# Side-chain swaps in a nanobody against the exodeoxyribonuclease 7 small subunit

A lone histidine sits among the leucines and alanines of a helical surface on the target, the small subunit of exodeoxyribonuclease 7 from Betaproteobacteria. All structures and binding effects described here were computed, not measured.

Target sequence: MAKPGSETTFERALAELEKLVAQMEGGKLSLEQALEAHKRGLELARFCQERLDAAQRQVKVLEGEVLKKLALEPEPGDGA

Starting nanobody: EVQLVESGGGLVQAGGSLRLSCVASGITLEYNSLAWYRQPPGNERDWVATIIFRIKLYADSVKGRFTVSRDNAKNTLYLQMNSLEPEDTATYYCWDPNRQIWGQGTLVTVSS

Co-folded model of the target and the binder:
């Protein structure tokens, strides 16, 4: 499966976040370095979370369709 | 004006547990990065844990024993401290790096 340039942006953001995590977990950042790491980390985490949330919504839609097929019961029109 | 107020410190025996709280006013914690630091007696302030959105980071010395969490409805940051050791004795501070604000701290003393 090909990996187009748009997912490269997500992968780059995740890789940068991993580096920031490693720097922070090392526990040796000055207060100024910690400030910069937290600010950048928030930007990266927000970006990554938005992409994950969008993907998760797609999965929930598909799960609902599968459940309808397996149950053979329409949600709003249960034959009632 | 933004304020951070820590609470929940106290005296506890080694092996015990405490939960610290940091109540924020003037900001919405959900969209911020927040951290816990601690200052052992006579020492510098050391990083303990950070929460950025849903990402939780821990210093090696507390990994597996401490858990940071956030309750957005109460605008409160928590630090659950389990399996406490005398080396965990310190004043614990909540920090908002974006606004460069510290709380006043809460003292935790772990006796052997």
């Amino acid at each position: 499966m090909a990996k187009p340039g748009s997912e490269t942006t997500f992968e780059r953001a995740l890789a940068e976040l991993e580096k920031l995590v490693a720097q922070m977990e090392g526990g040796k950042l000055s207060l100024e370095q910690a400030l910069e790491a937290h600010k950048r980390g928030l930007e990266l985490a927000r970006f990554c979370q938005e992409r994950l949330d969008a993907a998760q919504r797609q999965v929930k839609v598909l799960e609902g369709e599968v459940l309808k097929k397996l149950a053979l019961e329409p949600e709003p029109g249960d034959g009632a | 004006e933004v304020q951070l107020v820590e609470s929940g410190g106290g005296l506890v025996q080694a092996g015990g547990s405490l939960r610290l709280s940091c109540v924020a006013s003037g900001i919405t914690l959900e969209y911020n990065s927040l951290a816990w630091y601690r200052q052992p007696p006579g020492n510098e302030r050391d990083w303990v844990a950070t929460i950025i959105f849903r990402i939780k980071l821990y210093a090696d010395s507390v990994k597996g024993r401490f858990t940071v969490s956030r309750d957005n409805a109460k605008n409160t940051l928590y630090l659950q401290m389990n399996s406490l050791e005398p080396e965990d004795t310190a004043t614990y501070y909540c920090w908002d790096p974006n606004r460069q604000i510290w709380g006043q701290g809460t003292l935790v003393t772990v006796s052997s």

Numbering is sequential along each chain and follows no antibody scheme. The starting nanobody, the first running best, had no reliably modelled pose.

## Step 1: Y31L/I55T/L57R/P97L

For the binder carrying Y31L/I55T/L57R/P97L, predicted association was disfavored relative to the running best. The swaps spanned all three binding loops (CDRs), but neither design could be placed reliably, so contacts offered no explanation.

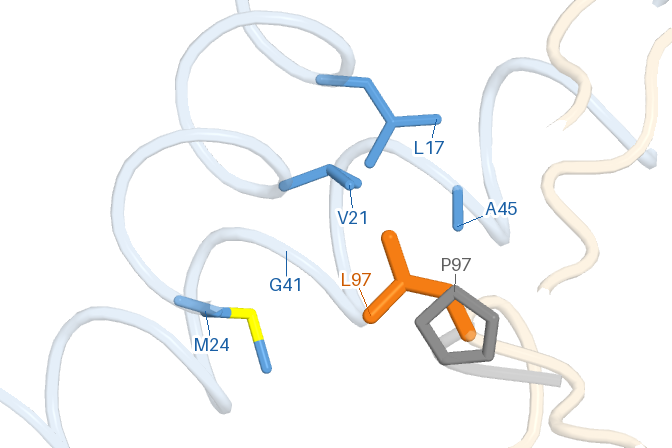
P97L overlaid near target Leu17, Val21 and Met24, with the old side chain gray, the new orange and target residues blue. Each close-up shows one of several predicted models, with close polar atoms joined by dashes; some don't hold up in repeat predictions, and the text doesn't count them.

## Step 2: Y31N/L57M/P97K/N98D

Carrying Y31N/L57M/P97K/N98D, the binder was predicted to bind worse than the running best. CDR1 lost an aromatic ring and CDR3 gained charges, but the pose, and hence the cause, remained uncertain.

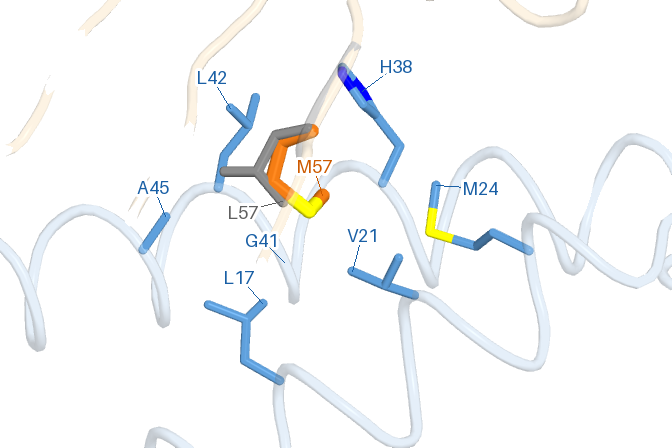
L57M overlaid near target Val21, Met24 and His38.

## Step 3: F53V

With F53V, binding was expected to be better, and the swap was kept. A defined pose emerged, with CDR2 Val53 against target Ala45, Arg46 and Gln49. Compact valine may have fitted this helical face more easily than the bulky phenyl ring.

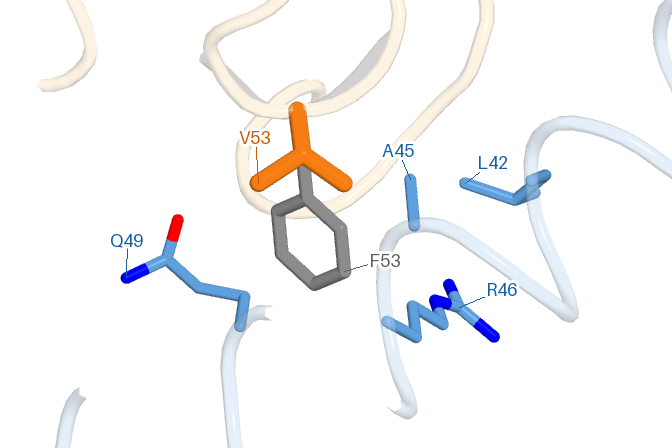
F53V beside target Ala45, Arg46 and Gln49.

## Step 4: S33I/V53D/I55F/K56T

The binder carrying S33I/V53D/I55F/K56T greatly underperformed the running best in predicted binding and lost its defined pose. Binder Ser33 had rested on target Leu42, and binder Ile55 on target Leu17. Enlarging them, or burying a charge at position 53, could have disrupted the fit.

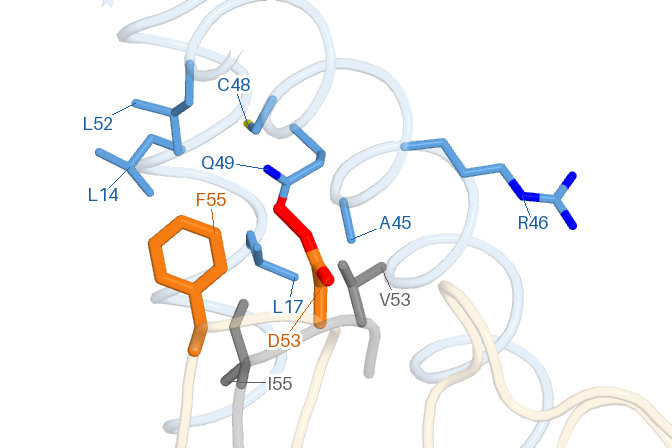
V53D/I55F near target Leu17, Ala45, Arg46 and Gln49.

## Step 5: W95Y

Modelled binding by the W95Y variant trailed far behind that of the running best, with no dependable pose. CDR3 Trp95 had spanned target Leu31, Ala34, Leu35 and His38. The smaller tyrosine probably covered too little of that patch in this background.

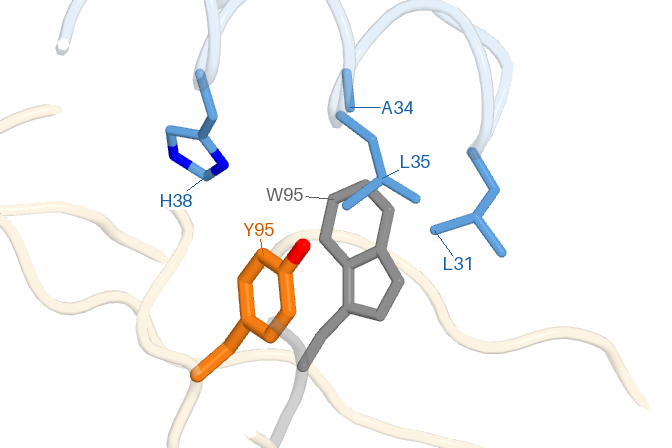
W95Y beside target Leu31, Ala34, Leu35 and His38.

## Step 6: S33I/R54Y

For S33I/R54Y, predicted association was strongly disfavored, and the pose became uncertain. Binder Arg54 had only grazed target Gln49, whereas binder Ser33 lay against target Leu42. Isoleucine may have crowded that contact, although its effect was not isolated.

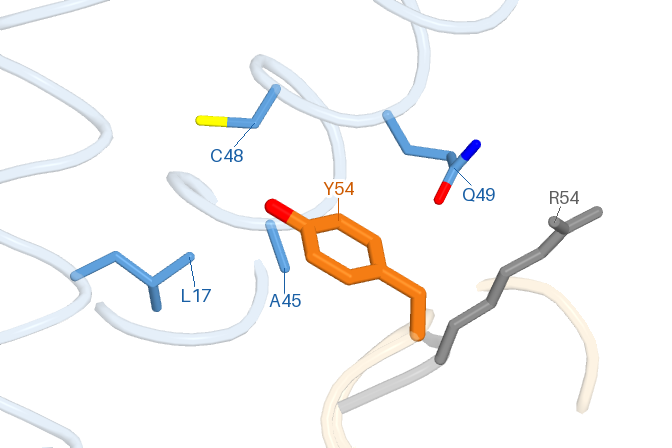
R54Y overlaid near target Ala45, Cys48 and Gln49.

## Step 7: N32V/S33R/L57N/P97G

Carrying N32V/S33R/L57N/P97G, the binder was predicted to bind far worse and could not be placed reliably. Its Leu57 had covered target Val21, Met24 and Glu25. Polar asparagine plausibly suited that largely greasy patch poorly, while glycine removed the proline ring that had met target His38.

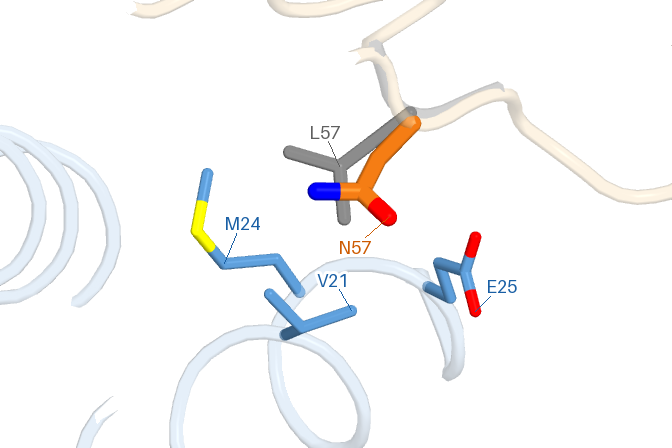
L57N overlaid near target Val21, Met24 and Glu25.

## Step 8: L57F/Y58H

With L57F/Y58H, binding was expected to be much poorer, and no clear pose remained. These CDR2 swaps enlarged the side chain facing target Val21 and Met24 and replaced a tyrosine that had brushed target Glu25. Their contributions could not be separated.

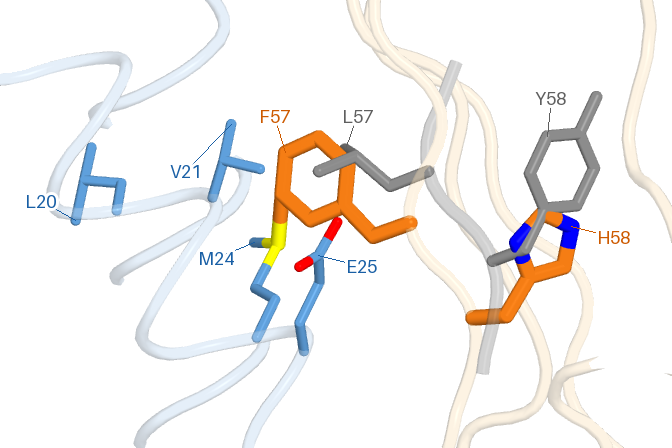
L57F/Y58H near target Val21, Met24 and Glu25.

## Step 9: Y31F/N32R/S33G/I52P

The Y31F/N32R/S33G/I52P binder fell far short of the running best in computed binding and had no settled pose. Its Ile52 had contacted target Met24, Gly41 and Leu42, and its Tyr31 backbone had hydrogen-bonded to target Arg46. Proline and glycine may have reshaped the loops presenting these contacts.

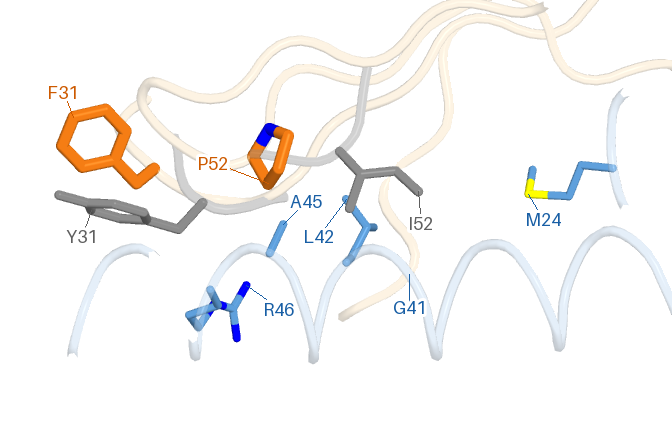
Y31F/I52P near target Met24, Gly41, Leu42 and Arg46.

## Step 10: I52L/N98Q

Predicted binding by the I52L/N98Q variant surpassed that of the running best, and both swaps were carried forward. Binder Leu52 retained target Gly41 but lost Met24 and Leu42. Binder Gln98 still grazed target Lys39, but no longer Leu42. These sparser contacts did not explain the gain.

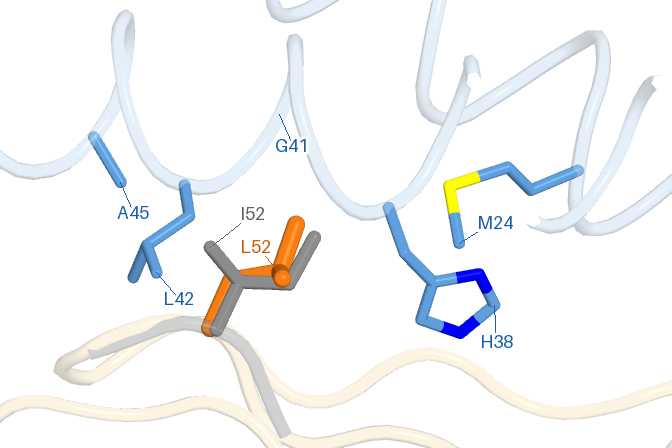
I52L near target Met24, Gly41 and Leu42.

## Step 11: A35V/L52I/R54I/L57E

For A35V/L52I/R54I/L57E, modelled association was heavily disfavored, leaving no reliable pose. Binder Ile52 had been compatible with a pose earlier. Likelier liabilities were the new glutamate facing target Val21, Met24 and like-charged Glu25, or added bulk where binder Ala35 had skimmed target His38.

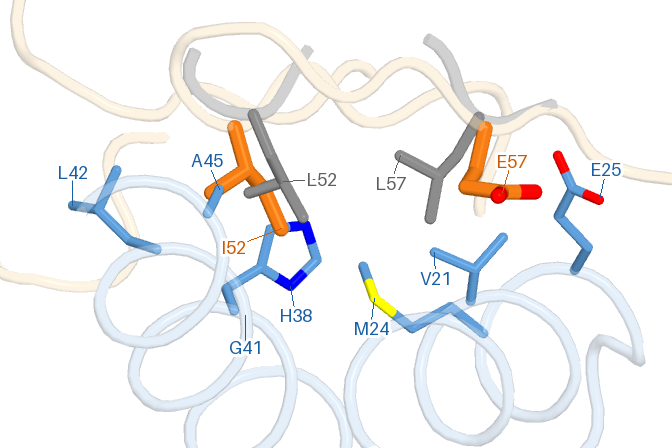
L52I/L57E overlaid near target Val21, Met24, Glu25 and Gly41.

## Step 12: Y31F/L52S/Y58F/P97D

Carrying Y31F/L52S/Y58F/P97D, the binder was predicted to bind much worse, with its placement unresolved. Both tyrosines had made backbone hydrogen bonds, which phenylalanine could in principle preserve. Losing nonpolar packing against target Gly41 and His38 therefore seemed the likelier cause.

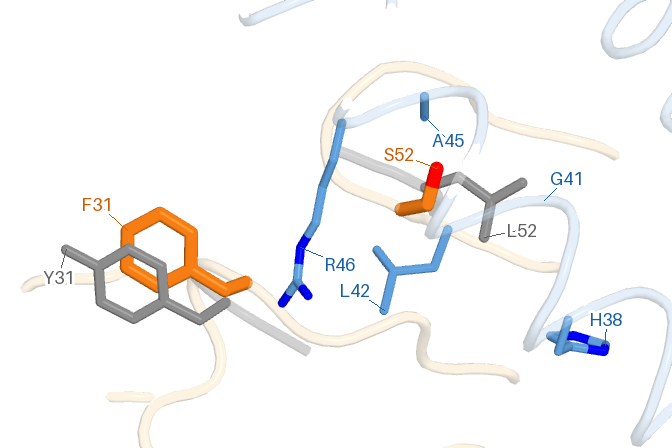
Y31F/L52S overlaid near target Gly41 and Arg46.

## Step 13: T50V/V53I/L57I/P97G

With T50V/V53I/L57I/P97G, binding was expected to be far poorer, and the pose was undefined. Valine removed the hydroxyl of binder Thr50, a hydrogen-bond partner of target His38, and glycine removed packing on the same histidine. The isoleucines may also have altered the fit of CDR2.

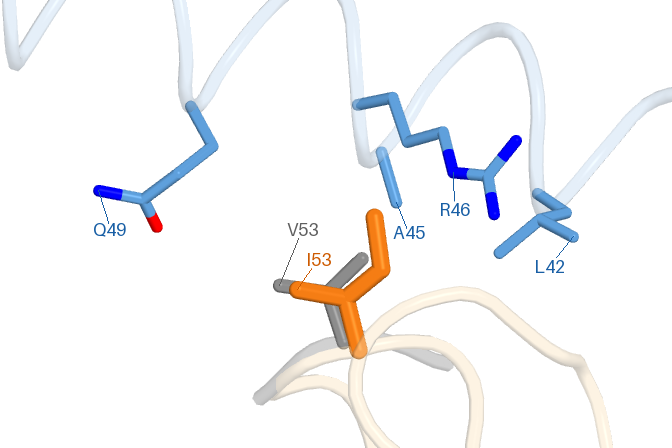
V53I overlaid near target Ala45, Arg46 and Gln49.

## Step 14: R54M/W95Y

The R54M/W95Y binder underperformed the running best in predicted binding. Its Met54 packed on target Gln49, which arginine had only brushed, but its Tyr95 kept just target Leu35 from the tryptophan's patch. New framework contacts from binder Tyr37 and Arg45 apparently did not offset this and the packing lost at target Met24 and Glu25.

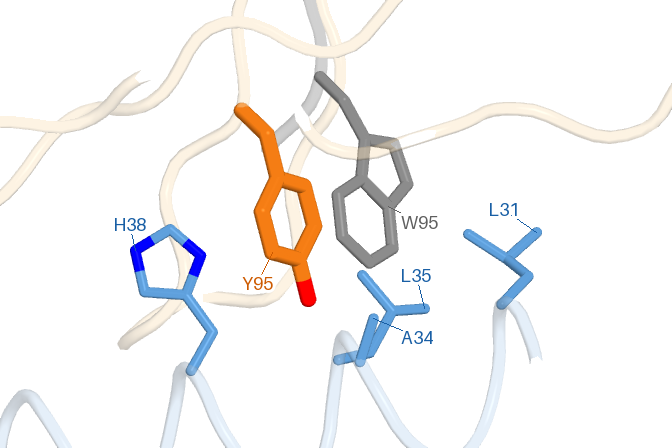
W95Y with target Leu31, Ala34, Leu35 and His38.

## Step 15: N32F/A35F/V53I/P97D

Computed binding by the N32F/A35F/V53I/P97D variant lagged far behind the running best, without a trustworthy pose. Binder Asn32 had lightly touched target Leu42 and Arg46, and binder Ala35 target His38. Phenyl rings may have overfilled those spaces, while aspartate introduced charge where proline had packed.

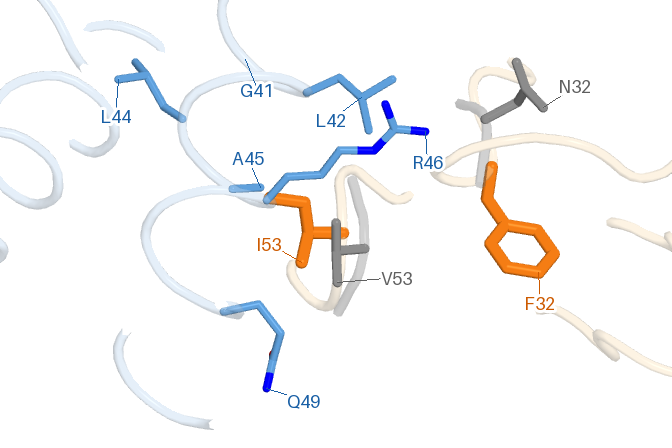
N32F/V53I overlaid near target Leu42, Ala45, Arg46 and Gln49.

## Step 16: N32P/T50S/R54M/P97V

For N32P/T50S/R54M/P97V, predicted association was favored over the running best, and all four swaps were kept. Binder Val97 reached target Leu42 as well as His38, and binder Met54 settled on target Ala45. Binder Ser50 preserved the hydrogen bond to target His38, framework Tyr37 added another, and binder Pro32 made no steady contact. Together, the gains may have outweighed lost contacts with target Met24, Glu25, Leu31 and Arg46.

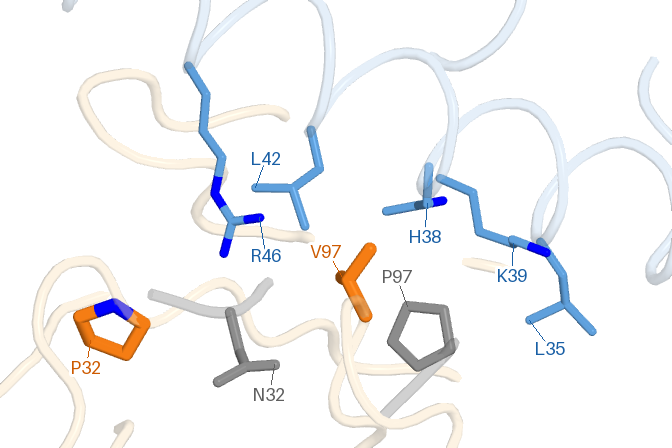
N32P/P97V near target His38, Leu42 and Arg46.

## Step 17: E30K/L57F

Carrying E30K/L57F, the binder was predicted to bind like the running best, which stayed unchanged. Its position 30 made no lasting contact with either residue. Binder Phe57 extended its packing to target Glu25, but the binder's Tyr58 backbone lost its hydrogen bond there, possibly an even trade.

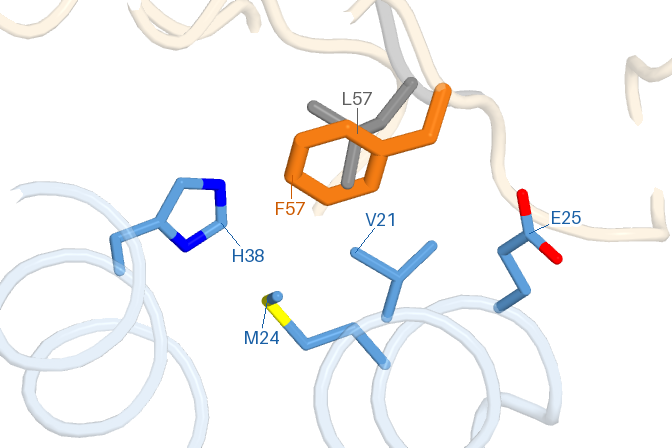
L57F beside target Val21, Met24 and Glu25.

## Step 18: S33I/I55T/L57V/Y58A

With S33I/I55T/L57V/Y58A, binding was expected to be much weaker, and no firm pose emerged. Smaller CDR2 side chains probably covered target Leu17, Val21 and Met24 less well, and isoleucine again added bulk beside target Leu42.

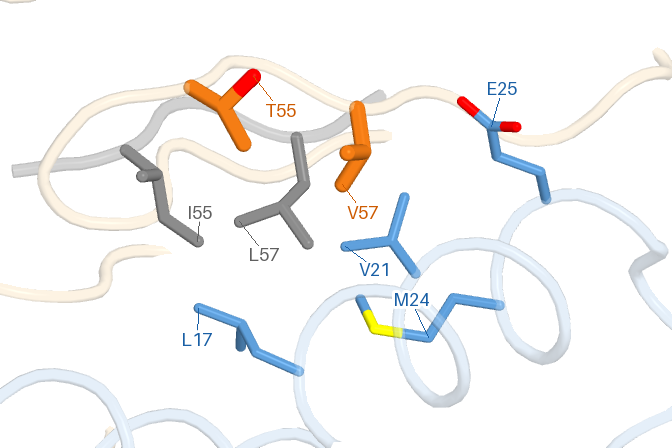
I55T/L57V near target Leu17, Val21 and Met24.

## Step 19: K56T/L57F/W95Y/R99N

The K56T/L57F/W95Y/R99N binder outperformed the running best in predicted binding and replaced it. Its Phe57 added packing on target Glu25, and its Met54 reached target Cys48. Binder Tyr95 kept target Leu35 but lost His38. Tryptophan's footprint had already narrowed, perhaps making it easier to replace than in steps 5 and 14. Binder positions 56 and 99 shed positive charges without steady target contacts, and no single swap could be credited.

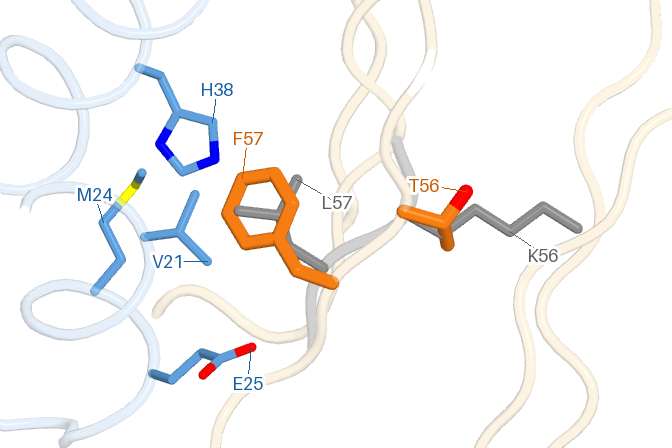
K56T/L57F near target Val21, Met24 and Glu25.

## The final design and the target's preferences

The overall best combined N32P/T50S/I52L/F53V/R54M/K56T/L57F/W95Y/P97V/N98Q/R99N. It had a confidently modelled interface and was predicted to bind far better than the start.

Final nanobody: EVQLVESGGGLVQAGGSLRLSCVASGITLEYPSLAWYRQPPGNERDWVASILVMITFYADSVKGRFTVSRDNAKNTLYLQMNSLEPEDTATYYCYDVQNQIWGQGTLVTVSS

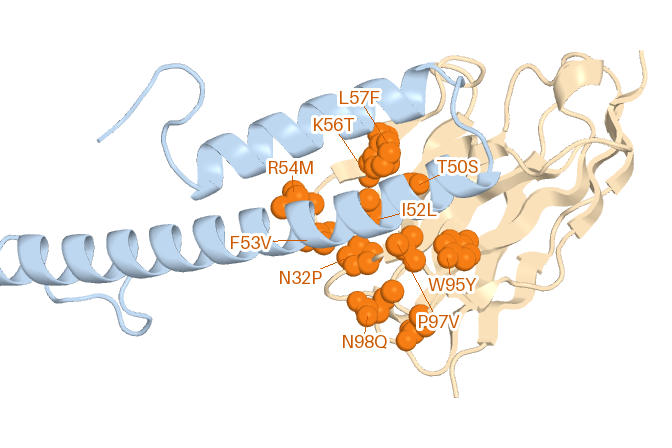
The final complex, with the target pale blue, the binder pale orange and changed side chains as orange spheres.

The predictions favored hydrogen-bond partners for target His38, supplied by binder Tyr37, Trp47 and Ser50, surrounded by nonpolar packing. Binder Leu52 and Val97 covered target His38 and Leu42, while an aromatic residue at binder position 95 met target Leu35. Compact binder Val53, the only individually isolated gain, joined Met54 on target Ala45 and Gln49. Binder Ile55 covered target Leu17, and leucine or phenylalanine at 57 covered target Val21 and Met24. At the edges, binder Lys63 formed a salt bridge with target Glu25, and binder Gln98 hydrogen-bonded to target Arg46.

The predictions disfavored binders that replaced the small Ser33, enlarged Ala35, put polar or charged residues at 52, 53 or 57, or put glycine or aspartate at 97, though all this evidence came from combined swaps. Tyrosine at 95 was favored only alongside other changes, so its value appeared to depend on the surrounding interface.